# Mutating a nanobody against a DUF3244 domain-containing protein

A glutamate stood out at the binding site, a charged residue amid the phenylalanines, valines and isoleucines of neighbouring β-strands. These strands belonged to the target, a DUF3244 domain-containing protein from Bacteroidales, and the binder was a nanobody of 126 residues. Computation, not experiment, supplied every structure and every verdict on whether binding rose, fell or held steady.

Target sequence: MMCFQIYAESKPSSNKNEGQQQLIRIFTSNSNRPRCPGRHLTCMYAGDHVTIDLPESISFAEIDIKDNETSVVTGVITYSDPTMYFESLSGSYDIFVITHSLDGTEQQYTATLNF

Starting nanobody: QVQLVESGGGSVQAGGSLRLSCAASGNTSGVIRMGWFRQAPGKEREGVAALVVSIGITYYADSVKGRFTVSLDNAKNTVYLQMNSLKPEDTALYYCAARRFTRDSGQLNPENYQYWGQGTQVTVSA

Predicted complex (target, then binder):
């Protein structure tokens, strides 16, 4: 059983996506055990956007979407404006997210997205 | 590539004001943060002010808080540094810098910025 059952509908994976919005579980790869110590973030995405379900404690988040090691999209979102739009993507990309809490704490997250 | 060109430097007496400008060109779409740094003769380059481009959150060195204001004109791709109540210790070569996404922390750490202008001199006489 996964120790991170946070969202009722989303499974940890699955979604190959041509212009469709999908719900993806985001894990932090930078800290200790991805398990339950860190908060989970959900990334919903389609070919031209990502939306991250940020908690109210987050002031802003930086987003980097990479094709291999090359950034193809970067931007910033906030709790009240949590969607980043871009020119349509297709294929597999890695997303990196850094959240900046109101108290100054930074947290990093990563996942693979299939657009 | 991002190109940065500073302007607005000059000489002023203590208590005076100057406004620096930094025009950005090239591929700026991935730039997350822009900032101002300065280097006095014989000293290391230090961070002065920075902003998160799309949302306007700002950071300042303690030595300039309340006196300097960083701002962005997105339509002109230009970052400004309004410097008020200038002191002789503000004398330095001022650089504009820009950074893309990086996982290293440090809002005013020059090592985290990838693109730099040539600098503009600010001289504050007693």
């Amino acid at each position: 059983m996964m120790c991170f059952q946070i969202y009722a509908e989303s499974k940890p994976s699955s979604n190959k996506n041509e212009g469709q919005q999908q719900l993806i579980r985001i894990f932090t790869s930078n800290s200790n055990r991805p398990r339950c110590p860190g908060r989970h973030l959900t990334c919903m995405y389609a070919g031209d956007h990502v939306t991250i379900d940020l908690p109210e404690s987050i002031s802003f988040a930086e987003i980097d979407i990479k094709d291999n090691e090359t950034s193809v999209v970067t931007g910033v979102i906030t709790y009240s404006d949590p969607t980043m739009y871009f020119e349509s993507l297709s294929g597999s990309y890695d997303i990196f997210v850094i959240t900046h809490s109101l108290d100054g704490t930074e947290q990093q997250y990563t996942a693979t997205l299939n657009f | 590539q991002v190109q940065l060109v500073e302007s607005g430097g000059g000489s002023v007496q203590a208590g005076g004001s100057l406004r620096l400008s930094c025009a950005a060109s090239g591929n700026t779409s991935g730039v997350i943060r822009m900032g101002w740094f300065r280097q006095a003769p014989g000293k290391e380059r230090e961070g002065v002010a920075a902003l998160v481009v799309s949302i306007g959150i700002t950071y300042y060195a303690d030595s300039v808080k309340g006196r300097f204001t960083v701002s962005l004109d997105n339509a002109k791709n230009t970052v400004y540094l309004q410097m008020n109540s200038l002191k002789p210790e503000d004398t330095a070569l001022y650089y504009c810098a820009a950074r893309r996404f990086t996982r290293d922390s440090g809002q005013l750490n020059p090592e985290n910025y990838q693109y730099w202008g040539q600098g503009t001199q600010v001289t504050v006489s007693a």

Residues are numbered sequentially along each chain, not by an antibody scheme. In the starting model, the binder's CDR1 met the target's E62 through I32 and a salt bridge from R33. In CDR2, V52, I55 and I57 gathered around the target's F60, while F101 and R103 of CDR3 lay over its F96 and I98. Each trial mutated the running best, initially this design, and was compared with it.

## Trial 1: S29R and S54A

The pair S29R and S54A was predicted to bind worse than the starting design. The binder's S29, in CDR1, had only grazed the target's T74, and S54, in CDR2, had been similarly marginal at V76. The variant could not be placed reliably on the target, and such faint original contacts did not show which mutation was responsible. Neither was kept.

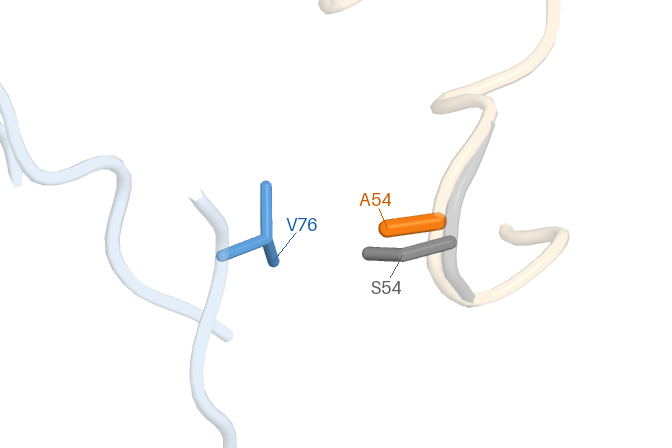
The S54A site near the target's V76, with the old side chain in gray, the new one in orange and target residues in blue. In every panel, a dashed line is a polar contact in that particular model; the discussion ignores those that don't recur across predictions.

## Trial 2: G30K

With G30K, the nanobody was predicted to bind better. The CDR1 glycine had offered a backbone hydrogen bond to the target's T74, whereas the lysine rested against S71 and V72. Elsewhere, the binder's I32 lost its contact with the target's V76. Lysine has a long hydrocarbon stem beneath its charge, and the extra surface it covered plausibly outweighed these losses. This variant became the running best, and K30 was carried forward.

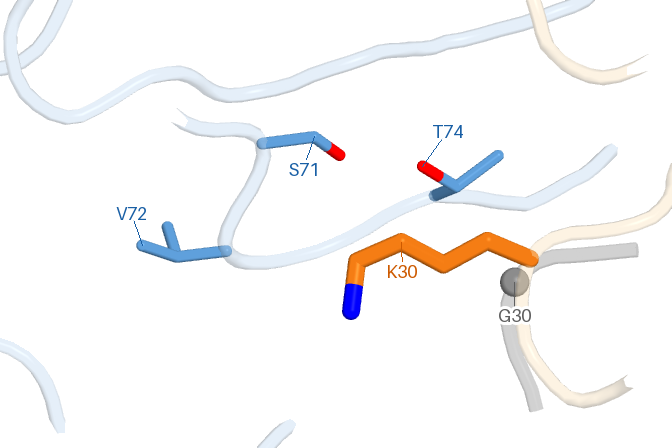
G30K beside the target's S71, V72 and T74.

## Trial 3: T102I

T102I was predicted to bind far worse. The CDR3 threonine had made only glancing contact with the target's I98, and the isoleucine variant had no dependable modelled position. The contacts did not explain so large a loss, though a small polar residue may have suited the loop's shape. T102 was retained.

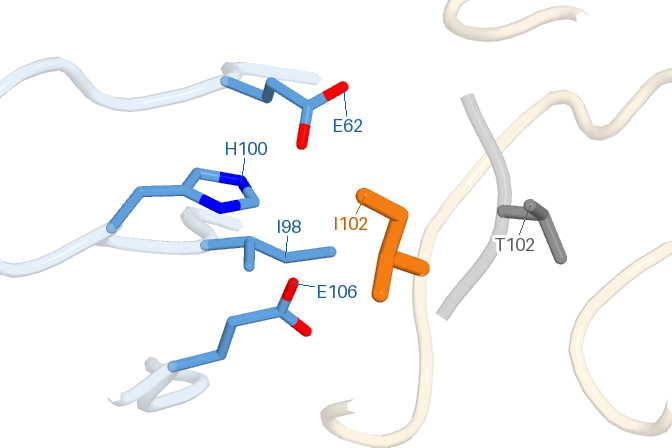
T102I with the target's E62, I98, H100 and E106.

## Trial 4: R103K

Although it preserved the charge, R103K was predicted to bind far worse. In the running best, this CDR3 arginine lay against the target's F96 and Q108, and its backbone formed a hydrogen bond to Q108. No convincing complex emerged with lysine. In this design, the flat guanidinium group may have offered a packing surface that an amine could not, and the arginine stayed.

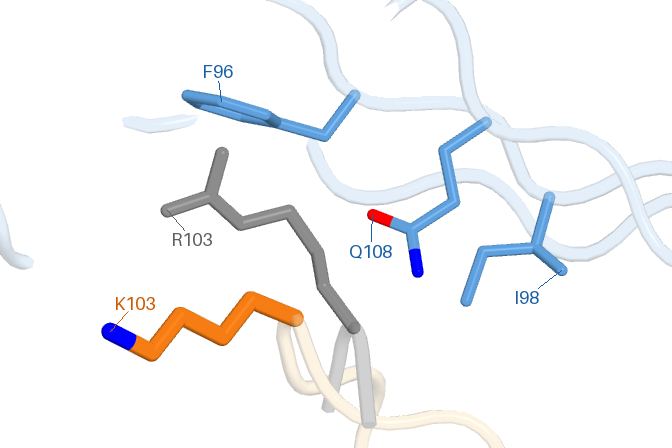
R103K near the target's F96, I98 and Q108.

## Trial 5: F101L

The F101L variant was predicted to bind far worse and was discarded. F101 of CDR3 had spanned adjacent strands of the target, touching E62, I63 and D64 on one and F96 and I98 on the other. With leucine, the binding geometry became uncertain. Leucine is hydrophobic but smaller and branched, so the breadth of the aromatic ring was probably what this surface required.

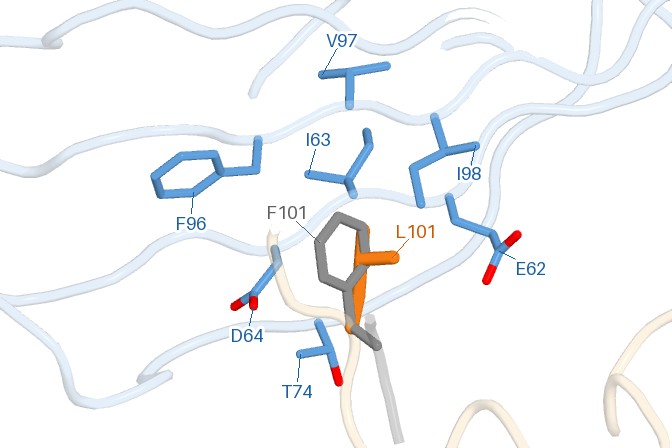
F101L among target residues including E62, I63, D64, F96 and I98.

## Trial 6: V52R and R103V

Together, V52R and R103V were predicted to bind far worse. The binder's V52, in CDR2, had rested on the target's F60, and R103 had lain along F96 and Q108. One mutation brought a long, charged side chain into a hydrophobic contact, and the other shortened the reach of CDR3. Either could have caused the failure to find a reliable complex, and both were dropped.

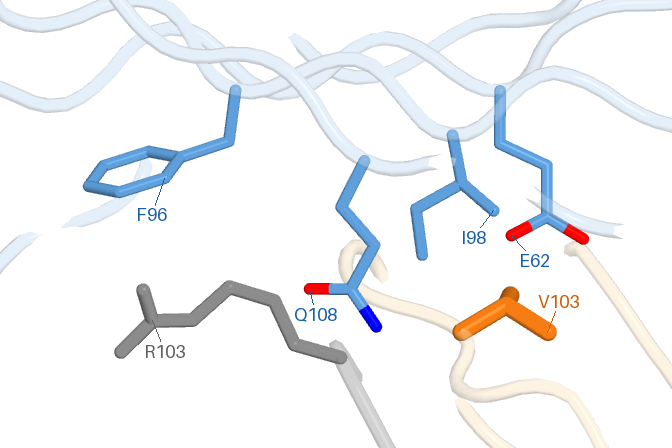
R103V near the target's E62, F96, I98 and Q108, with the variant laid onto the earlier design's pose.

## Trial 7: S54A and I57P

Combining S54A and I57P in CDR2 gave a design predicted to bind far worse. S54 had merely brushed the target's V76, but I57 had pressed against F60. Proline would shorten that side chain and constrain the backbone, making it a plausible culprit. However, no trustworthy complex was obtained, and S54A had also been present in the first trial, so it could not be cleared. Neither mutation was adopted.

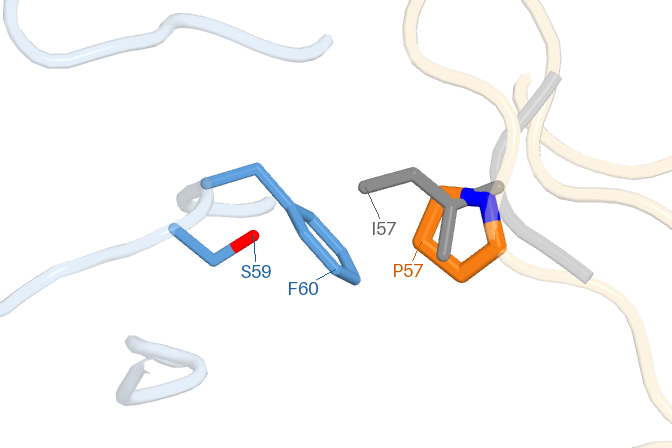
I57P next to the target's S59 and F60.

## Trial 8: T102Y

Tyrosine at position 102 was predicted to bind far worse. The slight contact between the binder's threonine and the target's I98 gave way to an unresolved binding mode. Since an aliphatic and an aromatic replacement had both fared badly, this CDR3 position may have had little tolerance for added bulk. The threonine again remained.

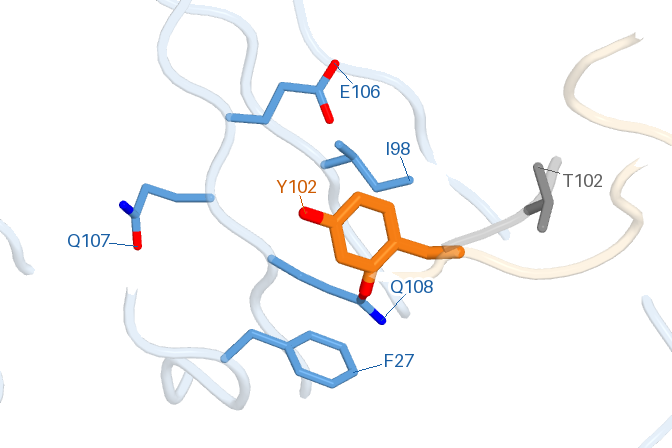
T102Y with the target's F27, I98, E106, Q107 and Q108.

## Trial 9: R103P

On its own, R103P was predicted to bind far worse. Proline could not reproduce the arginine's reach along the target's F96 and Q108, and the variant was not placed with confidence. As with lysine, the result suggested that the running best relied on the arginine's packing, so the mutation was set aside.

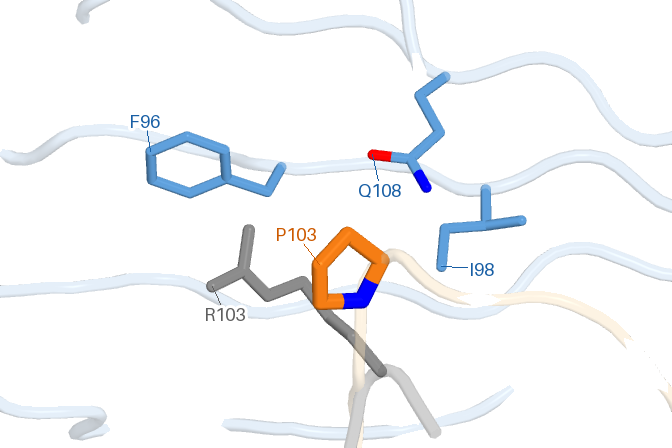
R103P facing the target's F96, I98 and Q108.

## Trial 10: R103P and S105T

When R103P was joined by S105T, the design was predicted to bind worse than the running best. The arginine that had met the target's F96 and Q108 was again absent, and threonine replaced a CDR3 serine that had scarcely reached the target's E106. The deficit was smaller than with proline alone, hinting that threonine, which keeps a hydroxyl, compensated in part. The complex remained too uncertain to show how, and the pair was not kept.

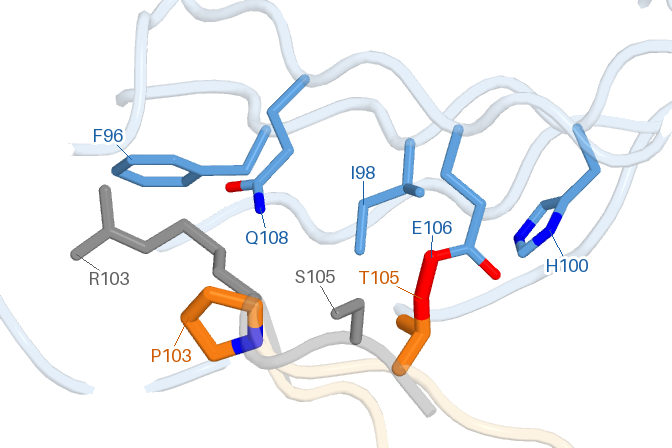
R103P and S105T with the target's F96, I98, H100, E106 and Q108.

## Trial 11: R103S and S105W

The variant carrying R103S and S105W was predicted to bind far worse. Serine removed most of the side chain that had touched the target's F96 and Q108, while tryptophan put a large ring where S105 had lightly met E106. No credible arrangement was found, and the two effects could not be separated. The running best was unchanged.

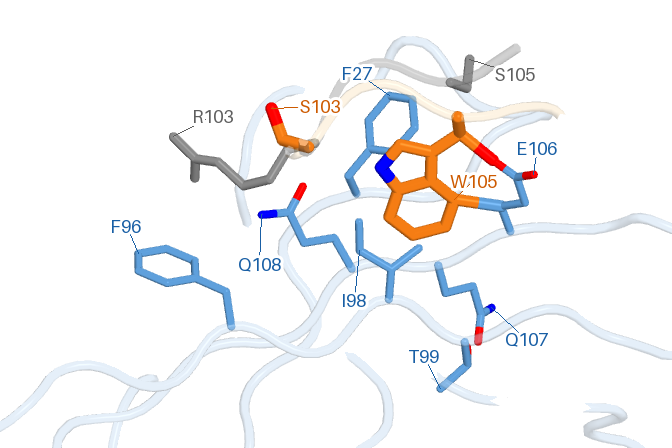
R103S and S105W among target residues including F96, I98, E106 and Q108.

## Trial 12: G106D

G106D was predicted to bind far worse and was rejected. The binder's G106, in CDR3, had been in marginal contact with the target's E106, and the aspartate variant had no well-defined position on the target. Repulsion between the acidic side chains, or loss of a backbone shape available to glycine, could have been responsible, but the contacts established neither.

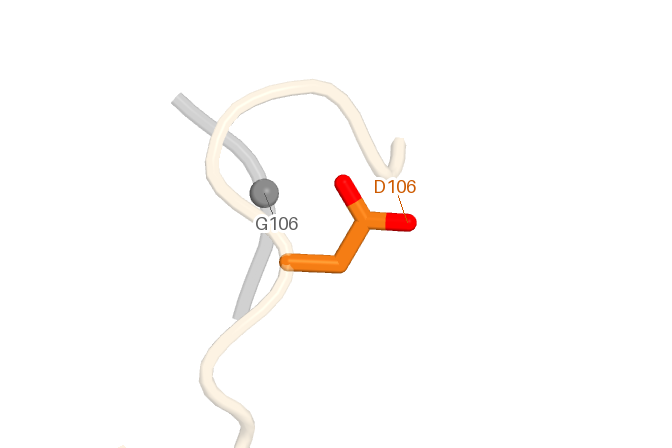
G106D, with no target residue close enough to be drawn.

## Trial 13: K30R and S54D

Introducing K30R with S54D produced a nanobody predicted to bind far worse. The binder's K30 had lain against the target's S71 and V72, and S54 at the fringe of V76. Arginine kept the charge but changed the shape in CDR1, while aspartate placed a charge near hydrophobic surface in CDR2. The variant gave no reliable complex and the cause could not be assigned, so K30 and S54 both stayed.

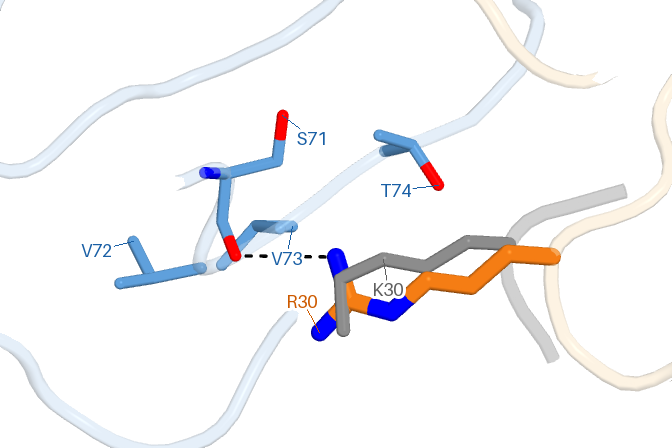
K30R alongside the target's S71, V72, V73 and T74.

## Trial 14: I57Q

The single mutation I57Q was predicted to bind far worse. Isoleucine had supplied a nonpolar contact between CDR2 and the target's F60, and with glutamine the placement became doubtful. Together with the earlier proline variant, this suggested that F60 favored a substantial hydrophobic partner here. I57 was retained.

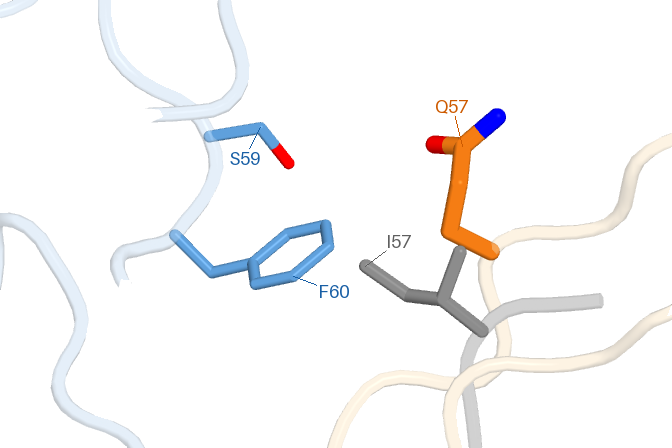
I57Q beside the target's S59 and F60.

## Trial 15: S105K

For S105K, the design was predicted to bind far worse. The binder's serine had only skimmed the target's E106, and although lysine might have paired with that glutamate, no dependable complex formed in the modelling. Read alongside the threonine and tryptophan variants, this was consistent with a preference for a small hydroxyl-bearing residue. The serine was kept.

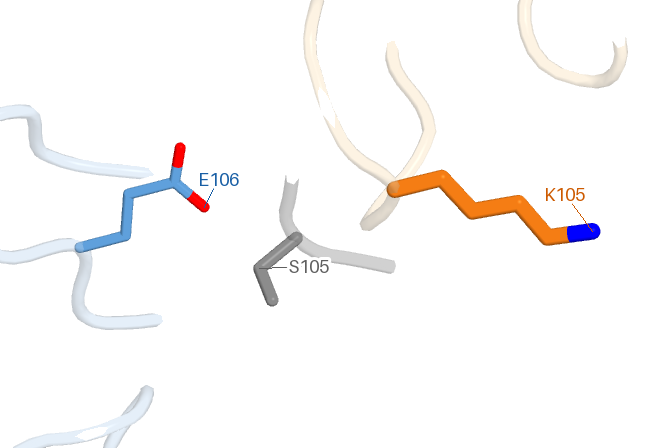
S105K near the target's E106.

## Trial 16: R33Y and R103P

R33Y together with R103P was predicted to bind far better, and the pair entered the running best. In CDR1, R33 had formed a salt bridge with the target's E62 and a hydrogen bond to H100. Y33 gave these up, instead hydrogen bonding to E62 and laying its ring against it. In CDR3, P103 lost the arginine's packing against F96 and Q108 but preserved the backbone hydrogen bond to Q108. Proline has no amide hydrogen, so that bond presumably used its carbonyl.

This variant differed from that of trial 9 only by R33Y, so the tyrosine accounted for the reversal in the presence of P103. Its combination of polar and packing contacts may have secured the interface enough to make R103 dispensable. Because R33Y was never tried alone, it remained unknown whether the proline helped or was merely tolerated.

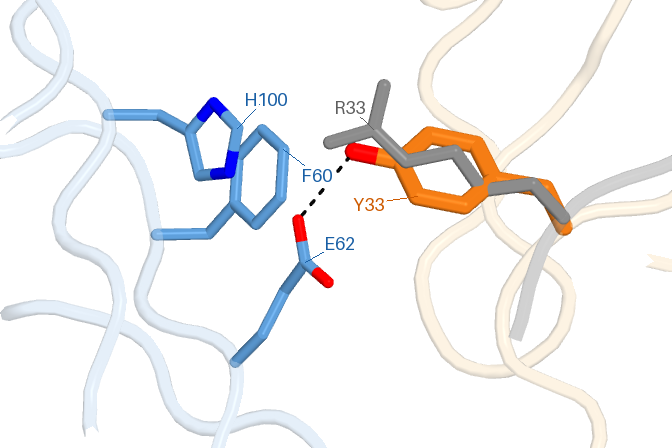
R33Y with the target's F60, E62 and H100.

## The resulting design

The best design overall carried G30K, R33Y and R103P. It was predicted to bind far better than the starting nanobody, with a confidently modelled interface.

Final nanobody: QVQLVESGGGSVQAGGSLRLSCAASGNTSKVIYMGWFRQAPGKEREGVAALVVSIGITYYADSVKGRFTVSLDNAKNTVYLQMNSLKPEDTALYYCAARRFTPDSGQLNPENYQYWGQGTQVTVSA

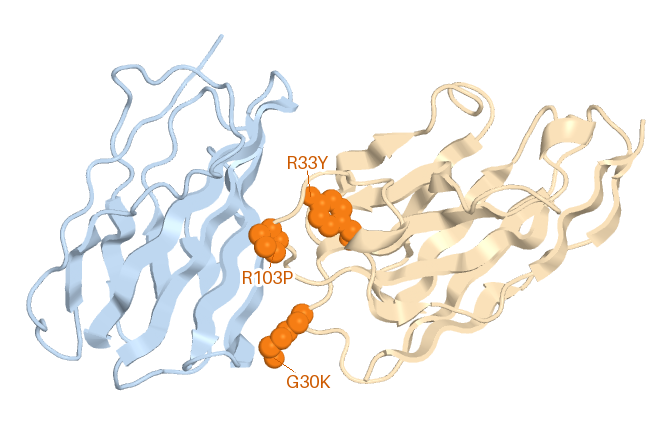
The whole final complex, with the target in pale blue, the binder in pale orange and the side chains that differ from the start as orange spheres.

## What the predictions favored at this site

At the target's E62, the predictions favored a tyrosine at binder position 33, offering both a hydrogen bond and a ring, over an arginine salt bridge, at least alongside P103. The binder's I32 also lay against E62, and F101 extended from there to F96 and I98, where an aromatic ring was preferred to leucine. The target's F60, V76 and T78 were covered by the aliphatic CDR2 group of V52, I55 and I57. Lysine was favored over glycine at binder position 30, finally reaching S71, V72 and T74.

At the polar edge, the binder's S105 and Q107 hydrogen bonded to the target's E106, and the backbone at position 103 to Q108. Every replacement of R103 fared poorly while R33 remained, yet proline was accommodated with Y33, so that position had to be judged in context. The predictions argued against enlarging the binder's T102, placing lysine at 105 or aspartate at 106, and making the CDR2 contacts with F60 polar.